Side-chain replacements in a minibinder against DNA recombination-mediator protein A

The starting design is a 66-residue minibinder that lays two helices across a largely helical face of its target, DNA recombination-mediator protein A, while its extended N-terminus runs alongside a target strand. All structures and effects on binding described here come from computation, not experiment.

Target sequence: MSQSIDLINNIDTLAQELATIQQTGSKRIAMLGSRHVPITHQNLIEMMTYALVLAGNRIITSGATGINSAAIKGAMRADPNALTVILPQSLERQPLESRQQLEQVMHLVENPSNDGLSLAEASYLCNKEIISRCQQLICFAYHDSRTLLQTCRDAEEQRKVVTLFYFD

Starting binder sequence: QYYYSSREFLEFMLEIVEGIMEVLAPEDLSEFNQKFKEDWGDELEEMREYLIEELGEEDAEEEERR

Modelled complex:
């Protein structure tokens, strides 16, 4: 019993260093990030997401490769019911590799009405939907990710707690 | 709103990984901690080694620029 409290305290320390202001129960955390991410960083994100879900949080993300995929893996290992994935378009529009993972997601939200938009336009709209459902956004932006940076600004304007990790 | 570098991310993760490993070191673990150890124990050790190596490489690069 005390050992699980110690583990959760270490997770809370990570949350504090990621600028989490409140420690009063479960949160809805959006996790978004770049597609082109070192595998070792993806493993770290997977473990972090797993820990956040065990601490009682719910995870909201999209269905891209890289950061989003790592968050999906971590959340599903901990509790598939705590994960919601919102796609910018239909599942059919996703690459085969992504579809195999996404078909296993319990709470999958598709946006087929956006299949006619460019992926960039659809992703921006999708990110706006995702941040509207969260209290906190954790974003991992590798290189020049203009869409992710704008999503972070939008979340700040909506007064969400935003943590941005920038990798050049 | 909080902006962090890649180095700060690696430092945060190393602190958390080492803290978790300390919590999981005892032989008599709660069911919660035992599950976490079964799921991540070996990977935590690999993560720690990776993080230490990456932070050491950044230190060497910074010192070279001096």
């Amino acid at each position: 019993m005390s050992q699980s409290i110690d583990l959760i305290n270490n997770i809370d320390t990570l949350a504090q260093e990621l600028a989490t202001i409140q420690q009063t129960g479960s949160k809805r955390i959006a996790m978004l990030g770049s597609r082109h991410v070192p595998i070792t960083h993806q493993n770290l994100i997977e473990m972090m997401t797993y820990a956040l879900v065990l601490a009682g949080n719910r995870i909201i993300t999209s269905g891209a490769t890289g950061i989003n995929s790592a968050a999906i893996k971590g959340a599903m290992r901990a509790d598939p019911n705590a994960l919601t994935v919102i796609l910018p378009q239909s599942l059919e529009r996703q690459p085969l590799e992504s579809r195999q993972q996404l078909e296993q997601v319990m709470h999958l939200v598709e946006n087929p009405s956006n299949d006619g938009l460019s992926l960039a336009e659809a992703s921006y709209l999708c990110n706006k939907e995702i941040i509207s459902r969260c209290q906190q956004l954790i974003c991992f932006a590798y290189h020049d990710s203009r869409t992710l940076l704008q999503t972070c600004r939008d979340a700040e304007e909506q007064r969400k707690v935003v943590t941005l990790f920038y990798f050049d | 709103q909080y902006y962090y570098s890649s180095r700060e991310f690696l430092e945060f993760m190393l602190e958390i990984v080492e803290g978790i490993m300390e919590v999981l070191a005892p032989e008599d673990l709660s069911e919660f901690n035992q599950k976490f150890k079964e799921d991540w124990g070996d990977e935590l050790e690999e993560m720690r080694e990776y993080l230490i190596e990456e932070l050491g490489e950044e230190d060497a690069e910074e010192e070279e620029r001096r």

Binder Tyr2 and Tyr4 form backbone hydrogen bonds with the target strand at Val162, Leu164 and Tyr166. From the binder's first helix, Phe9 sits among target Leu44, Ile45, Phe140, Phe165 and Phe167. From the second, Phe36 and Trp40 both meet target Tyr50. Throughout, replaced residues belong to the binder, and the residues they touch belong to the target.

The first design changes tryptophan 40 to phenylalanine. The tryptophan rests against target Glu46, Met47, Tyr50 and Arg77. If this replacement is made, the binder is predicted to bind worse. Phenylalanine keeps the other contacts but loses Glu46, which suggests that the larger indole covers this surface better.

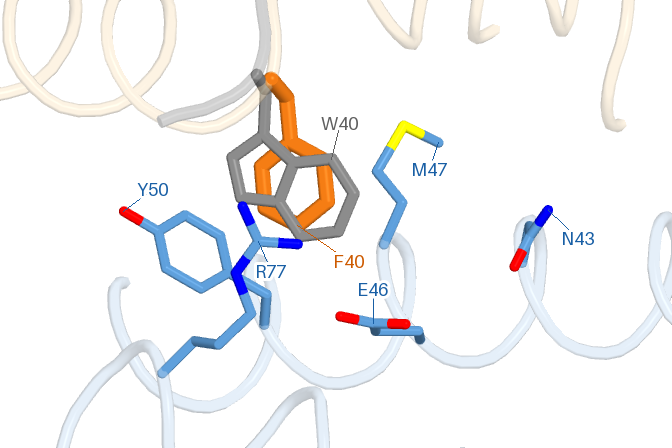
Tryptophan 40 (gray) to phenylalanine (orange), with target Asn43, Glu46, Met47, Tyr50 and Arg77 in blue. Throughout, dashed lines are the polar contacts of just the one model drawn; only those that persist from model to model count as bonds in the text.

Again from the starting design, the next combines serine 5 to phenylalanine, leucine 29 to arginine, phenylalanine 36 to valine and tryptophan 40 to phenylalanine. Ser5 and Leu29 only graze the target, whereas Phe36 lies against target Leu7, Tyr50 and Leu54, next to the tryptophan's site. Given these replacements, the model expects greatly diminished binding. No reliable placement emerges. Shrinking two neighbouring aromatic residues is a plausible cause, although the other changes may contribute.

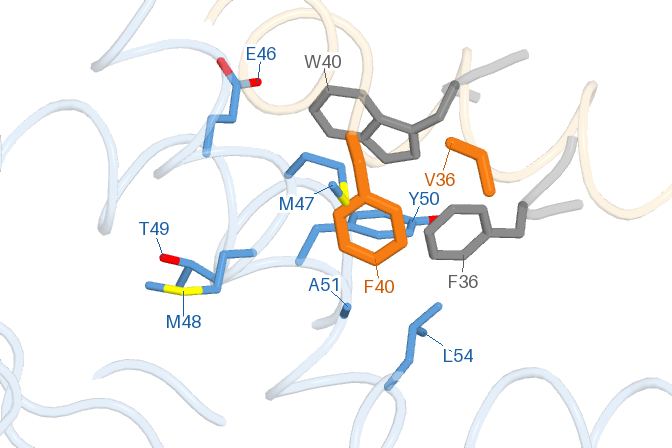
Tryptophan 40 to phenylalanine and phenylalanine 36 to valine, overlaid on the earlier pose near target Met47, Tyr50 and Leu54.

Another design changes serine 6 to arginine and leucine 10 to threonine. Ser6 contacts target Phe167, and Leu10 brushes His41. The pair appears highly detrimental to predicted binding. The model cannot place this binder with confidence, so contacts offer no explanation, though arginine may be too bulky here and threonine generally suits helices poorly.

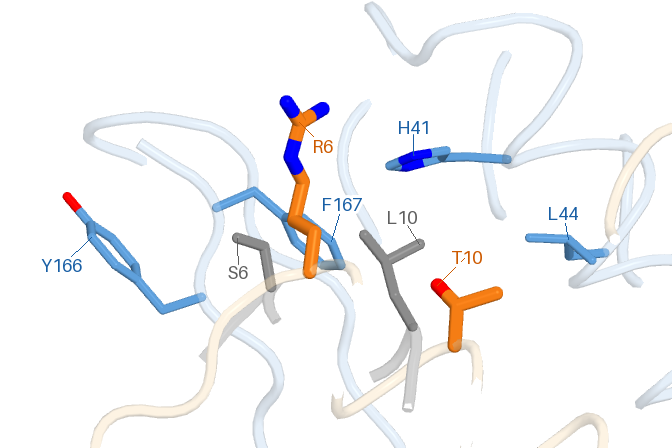
Serine 6 to arginine and leucine 10 to threonine, overlaid on the earlier pose near target His41, Leu44, Tyr166 and Phe167.

Valine 17 to arginine, leucine 29 to isoleucine, tryptophan 40 to arginine and glutamate 43 to tryptophan come together next. Val17 and Leu29 are peripheral, while Glu43 forms a salt bridge with target Arg77, which Trp40 also touches. Set against the best design so far, this variant is computed to be a much weaker binder. The binder repositions, and its Arg40 pairs with target Glu46 but lies near the positively charged Lys73 and Arg77. Binder Trp43 meets target Asn43, and the original salt bridge is gone. Charge repulsion and lost aromatic packing may outweigh the gains.

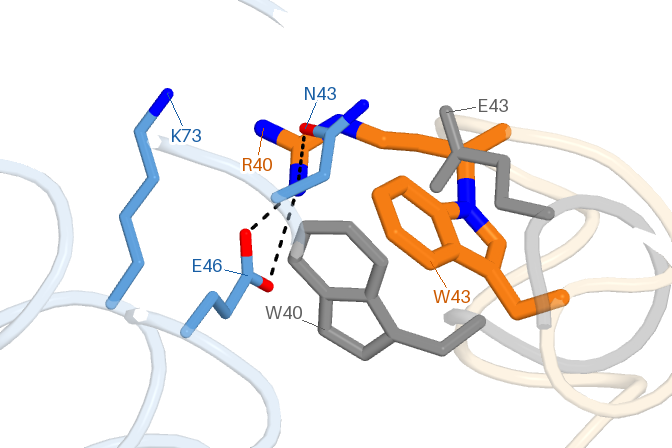
Tryptophan 40 to arginine and glutamate 43 to tryptophan near target Asn43, Glu46 and Lys73, with the old binder overlaid on the new pose.

The following design changes only tyrosine 4 to asparagine. Besides pairing with the strand, the tyrosine contacts target Thr163 and Phe165 and hydrogen-bonds to the backbone of Glu17. In this variant, the modelled association is far weaker than in the best design so far. Asn4 scarcely reaches target Tyr166, its backbone pairing disappears, and the binder moves. The ring probably helps hold this segment against the strand.

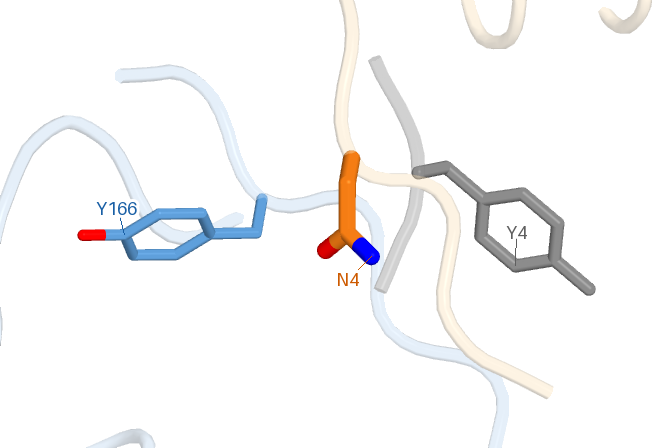
Tyrosine 4 to asparagine beside target Tyr166, with the old binder overlaid on the new pose.

Tyrosine 4 to isoleucine is then combined with phenylalanine 12 to histidine, aspartate 39 to phenylalanine and leucine 51 to arginine. Tyr4 lies along the strand, Phe12 touches target Leu14, Glu17 and Leu18, Asp39 hydrogen-bonds to target Tyr50 and Arg77, and Leu51 meets target Leu44. With these replacements, the binder is predicted to bind far worse. It finds no dependable position. Several hydrophobic contacts change at once, and no single replacement can be blamed.

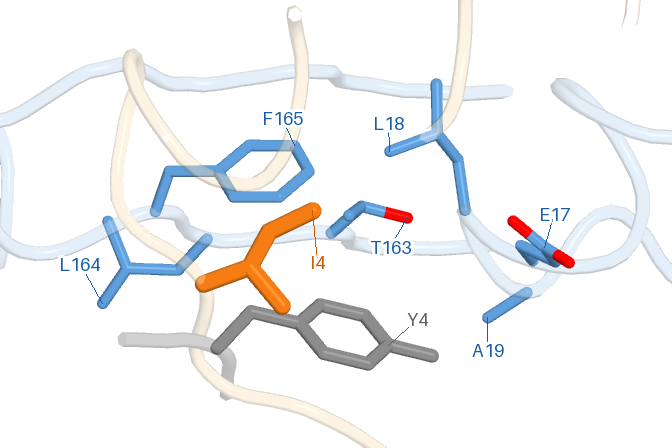
Tyrosine 4 to isoleucine, overlaid on the earlier pose near target Glu17, Thr163, Leu164 and Phe165.

A further design pairs glutamine 1 to tyrosine with tyrosine 4 to valine. Both old residues lie by the strand, where Gln1 touches target Glu156 and Val162 and bonds to the backbones of Lys160 and Val162. Given this pair, the model expects sharply diminished binding. Val4 retains the backbone pairing and target Phe165 but loses Thr163 and Glu17, while Tyr1 lies against target Glu156, Val162 and Leu164. Backbone pairing alone thus seems insufficient, although either replacement could carry the cost.

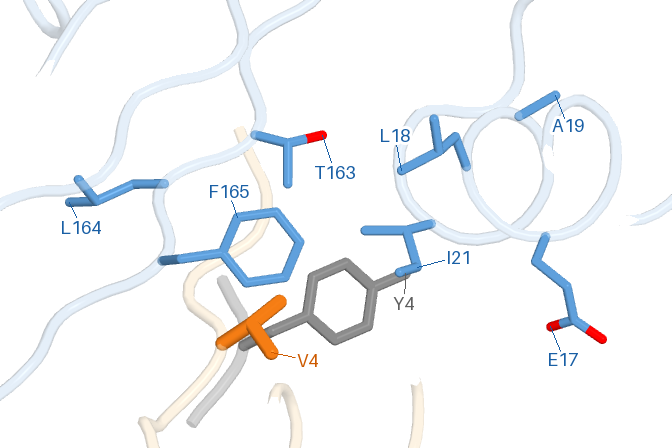
Tyrosine 4 to valine, with target Glu17, Thr163, Leu164 and Phe165.

The next replacements are tyrosine 2 to arginine and phenylalanine 9 to methionine. Tyr2 touches target Ala19, and Phe9 occupies the hydrophobic pocket described above. Together they appear very detrimental to computed binding. Arg2 preserves the backbone bonds. Met9 keeps target Phe165 and Phe167 and gains Tyr142, but loses Leu44, Ile45 and Phe140. A flexible chain probably fills this pocket less well than a ring, though its effect is not isolated.

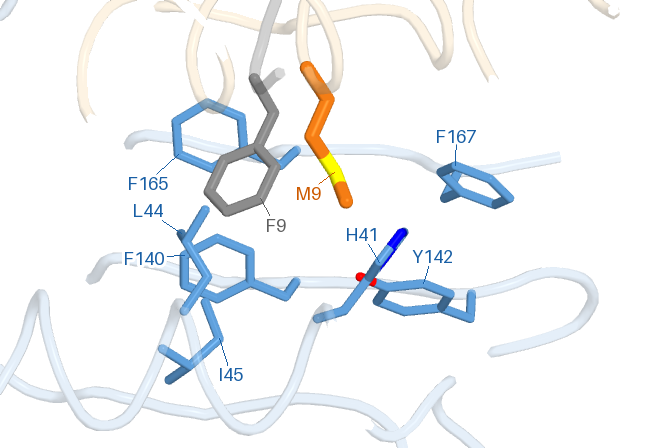
Phenylalanine 9 to methionine among target Leu44, Ile45, Phe140, Tyr142, Phe165 and Phe167.

Leucine 51 to glycine alters a residue in the second helix that touches target Leu44. Compared with the best design so far, the variant is predicted to be a far weaker binder. Its placement is uncertain. Glycine both removes a hydrophobic side chain and tends to loosen helices, and either effect could matter.

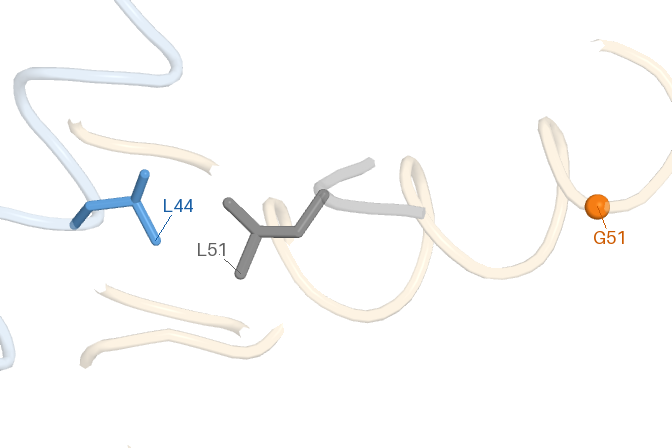
Leucine 51 to glycine, overlaid on the earlier pose beside target Leu44.

Phenylalanine 36 to serine is next paired with leucine 44 to phenylalanine. Phe36 contacts target Leu7, Tyr50 and Leu54, while binder Leu44 only skims target Met47. In this variant, the modelled interaction is weaker than in the best design so far. The binder settles differently, with Ser36 hydrogen-bonding to target Tyr50 and Phe44 resting on target Met47 and Tyr50. These gains apparently do not make up for the ring at position 36.

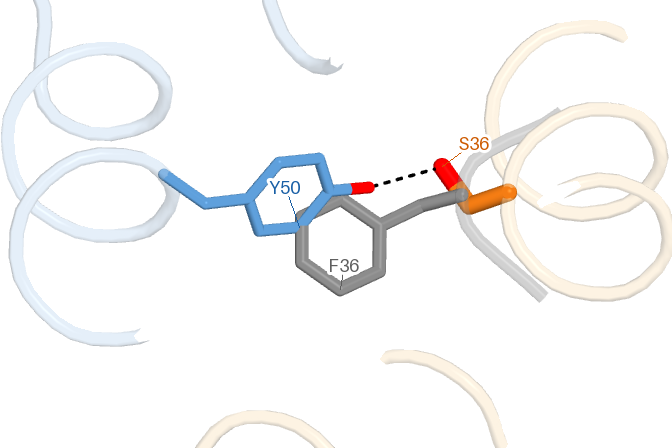
Phenylalanine 36 to serine beside target Tyr50, with the old binder overlaid on the new pose.

Still from the starting design, isoleucine 16 to leucine changes a first-helix residue that touches target Thr13 and Leu14. If this replacement is made, the binder is predicted to bind better, and it is carried forward. Leu16 contacts only target Leu14, so its own contacts do not explain the gain. Leucine's greater preference for helices may contribute. Several other residues have somewhat different neighbours in this model.

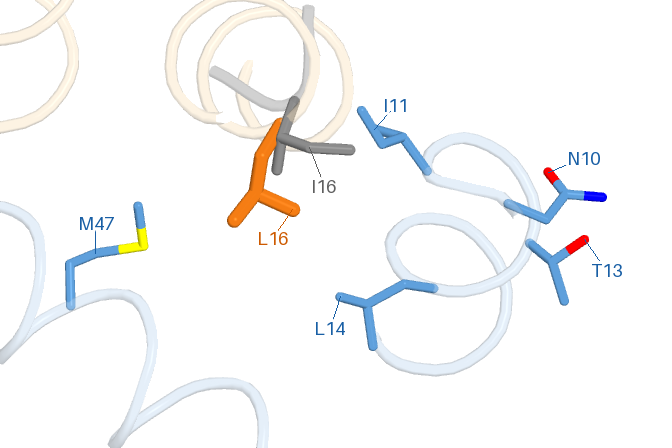
Isoleucine 16 to leucine, with target Asn10, Ile11, Thr13, Leu14 and Met47.

On that background come phenylalanine 12 to methionine, phenylalanine 32 to tyrosine, lysine 35 to leucine and tyrosine 50 to phenylalanine. Phe12 now touches target Ile11 and Met48, Phe32 meets Leu54, Lys35 is marginal, and binder Tyr50 hydrogen-bonds to target Thr40 and His41. Given these changes, the model expects diminished binding. Met12 contacts target Phe165 instead, Tyr32 hardly reaches Leu54, and Phe50 lies against target Thr40 and Leu44 without hydrogen bonds. Losing the hydroxyl at position 50 and the ring at position 12 may both matter.

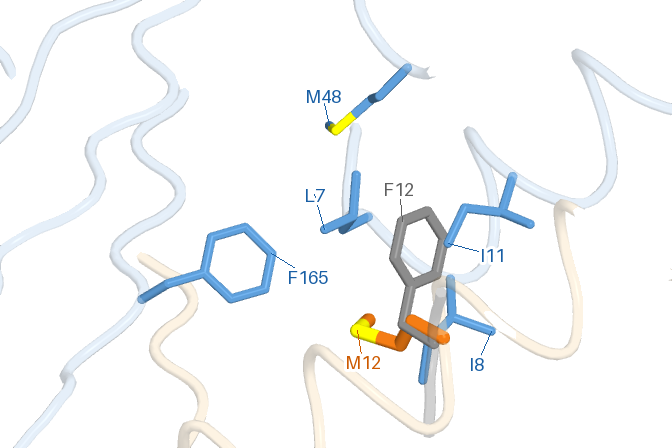
Phenylalanine 12 to methionine, with target Leu7, Ile8, Ile11, Met48 and Phe165.

Another design combines tyrosine 2 to alanine, leucine 10 to phenylalanine, glutamate 15 to leucine and glutamate 43 to tyrosine. Tyr2 pairs with the target strand and touches Thr163, while the others make only glancing contact. The combination appears strongly detrimental to predicted binding. In an altered pose, Phe10 reaches target His41 and Leu44, Leu15 reaches Ile11, and Tyr43 meets the helix around target Asn43. Ala2, however, loses the strand pairing, a loss that added packing elsewhere may be unable to offset.

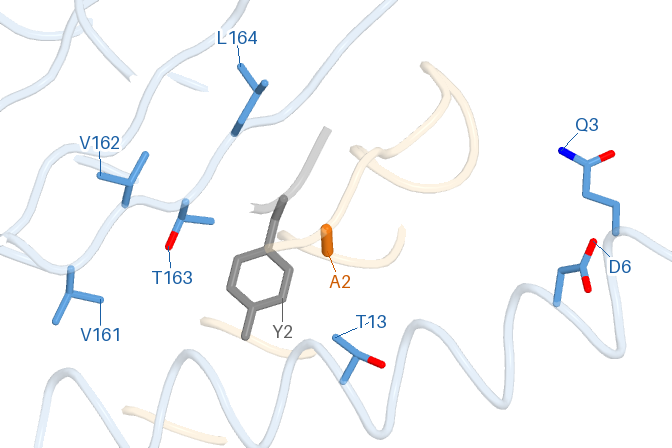
Tyrosine 2 to alanine near target Thr13, Val162, Thr163 and Leu164, with the old binder overlaid on the new pose.

Serine 6 to proline and leucine 10 to tyrosine follow. Ser6 touches target Phe167 and shares a backbone bond with Tyr166, while Leu10 grazes His41. Set against the best design so far, the variant is computed to be a stronger binder, and both replacements are kept. Pro6 retains target Phe167, and Tyr10 both lies against His41 and hydrogen-bonds to it, although some of the binder's N-terminal contacts lapse. Proline may steady the start of the helix, and tyrosine suits a polar aromatic partner, but their shares cannot be separated.

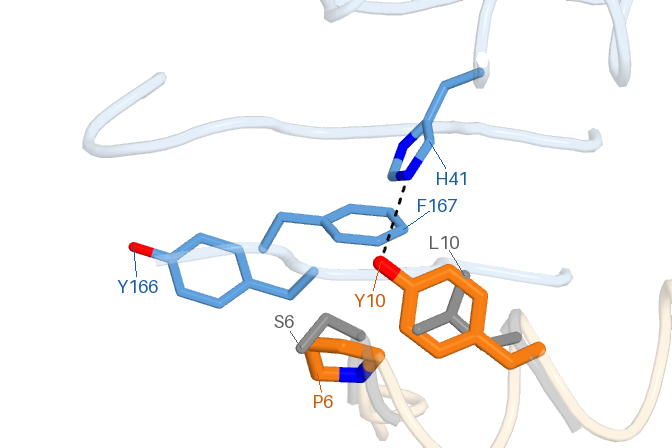
Serine 6 to proline and leucine 10 to tyrosine, with target His41, Tyr166 and Phe167.

The next design changes tyrosine 2 to lysine and phenylalanine 12 to methionine. Tyr2 now makes little contact, whereas Phe12 sits among target Ile11, Leu14, Met48 and Phe165. In this variant, the predicted association is weaker than in the best design so far. The binder moves and Lys2 pairs with the strand, but Met12 keeps only target Phe165, and binder Phe9 loses target His41. This again points to a ring at position 12, without isolating it.

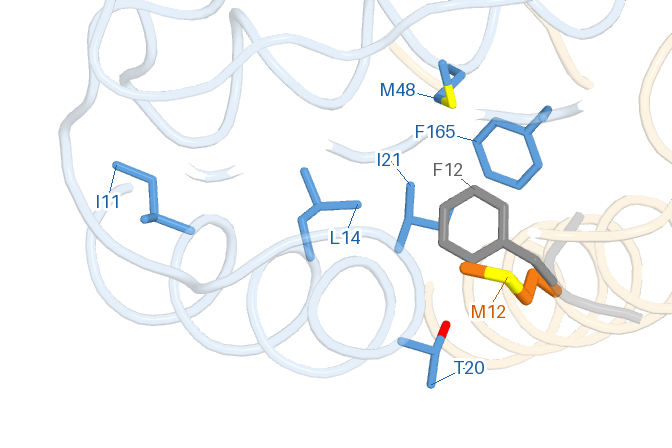
Phenylalanine 12 to methionine, with target Ile11, Leu14, Met48 and Phe165.

Tyrosine 2 to histidine is then combined with valine 23 to alanine, phenylalanine 32 to asparagine and aspartate 39 to alanine. Tyr2 and Val23 are peripheral, Phe32 touches target Ile21, and Asp39 hydrogen-bonds to target Tyr50 and, through its backbone, Arg77. If these replacements are made, the binder is predicted to bind better, and all are kept. Asn32 bonds to the backbone of target Leu54, and Ala39 retains the Arg77 bond and packing against target Tyr50. His2 and Ala23 remain marginal, while binder Gln1 gains target Leu149 and Leu164, and binder Tyr4 gains Ile11. The new hydrogen bonds may help, but no replacement can be credited alone.

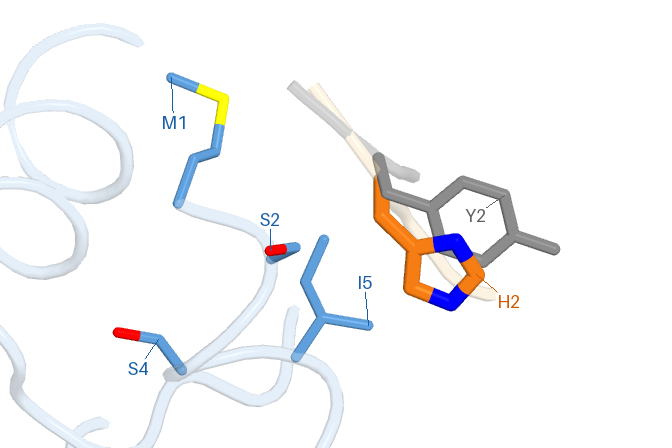
Tyrosine 2 to histidine, with target Met1, Ser2, Ser4 and Ile5.

This last design is the best overall and is predicted to bind far better than the start, with a confidently modelled interface. It carries His2, Pro6, Tyr10, Leu16, Ala23, Asn32 and Ala39.

Final binder sequence: QHYYSPREFYEFMLELVEGIMEALAPEDLSENNQKFKEAWGDELEEMREYLIEELGEEDAEEEERR

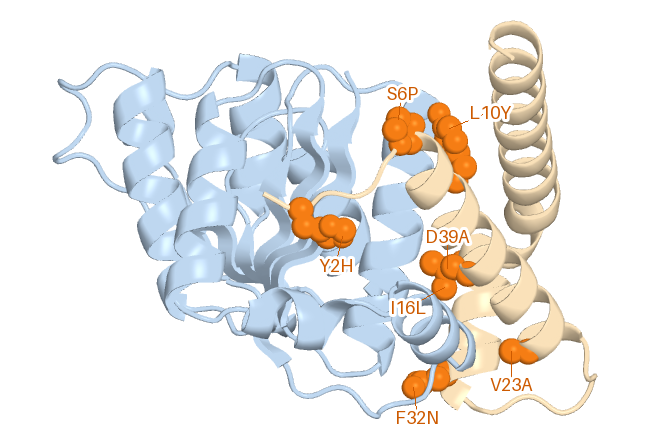
The final complex, with the target pale blue, the binder pale orange and side chains that differ from the start as orange spheres.

Against this target, the predictions favor a binder that pairs with the strand at target Leu164 and Tyr166 and covers the adjoining hydrophobic surface with aromatic rings. Binder Tyr4 supports the pairing, Phe9 and Phe12 bridge target Phe165 and the neighbouring helices, and Phe36 and Trp40 cover target Met47 and Tyr50. Binder Tyr10 and Tyr50 supply hydrogen bonds to target His41, and leucine suits positions 16 and 51. The evidence is most direct at binder positions 4, 16, 40 and 51, each of which is changed alone. Proline at 6, asparagine at 32 and alanine at 39 are favored as parts of combinations. The predictions argue against shrinking the central aromatic residues, putting glycine at position 51, placing positive charge near target Lys73 and Arg77, and trading strand pairing for packing elsewhere.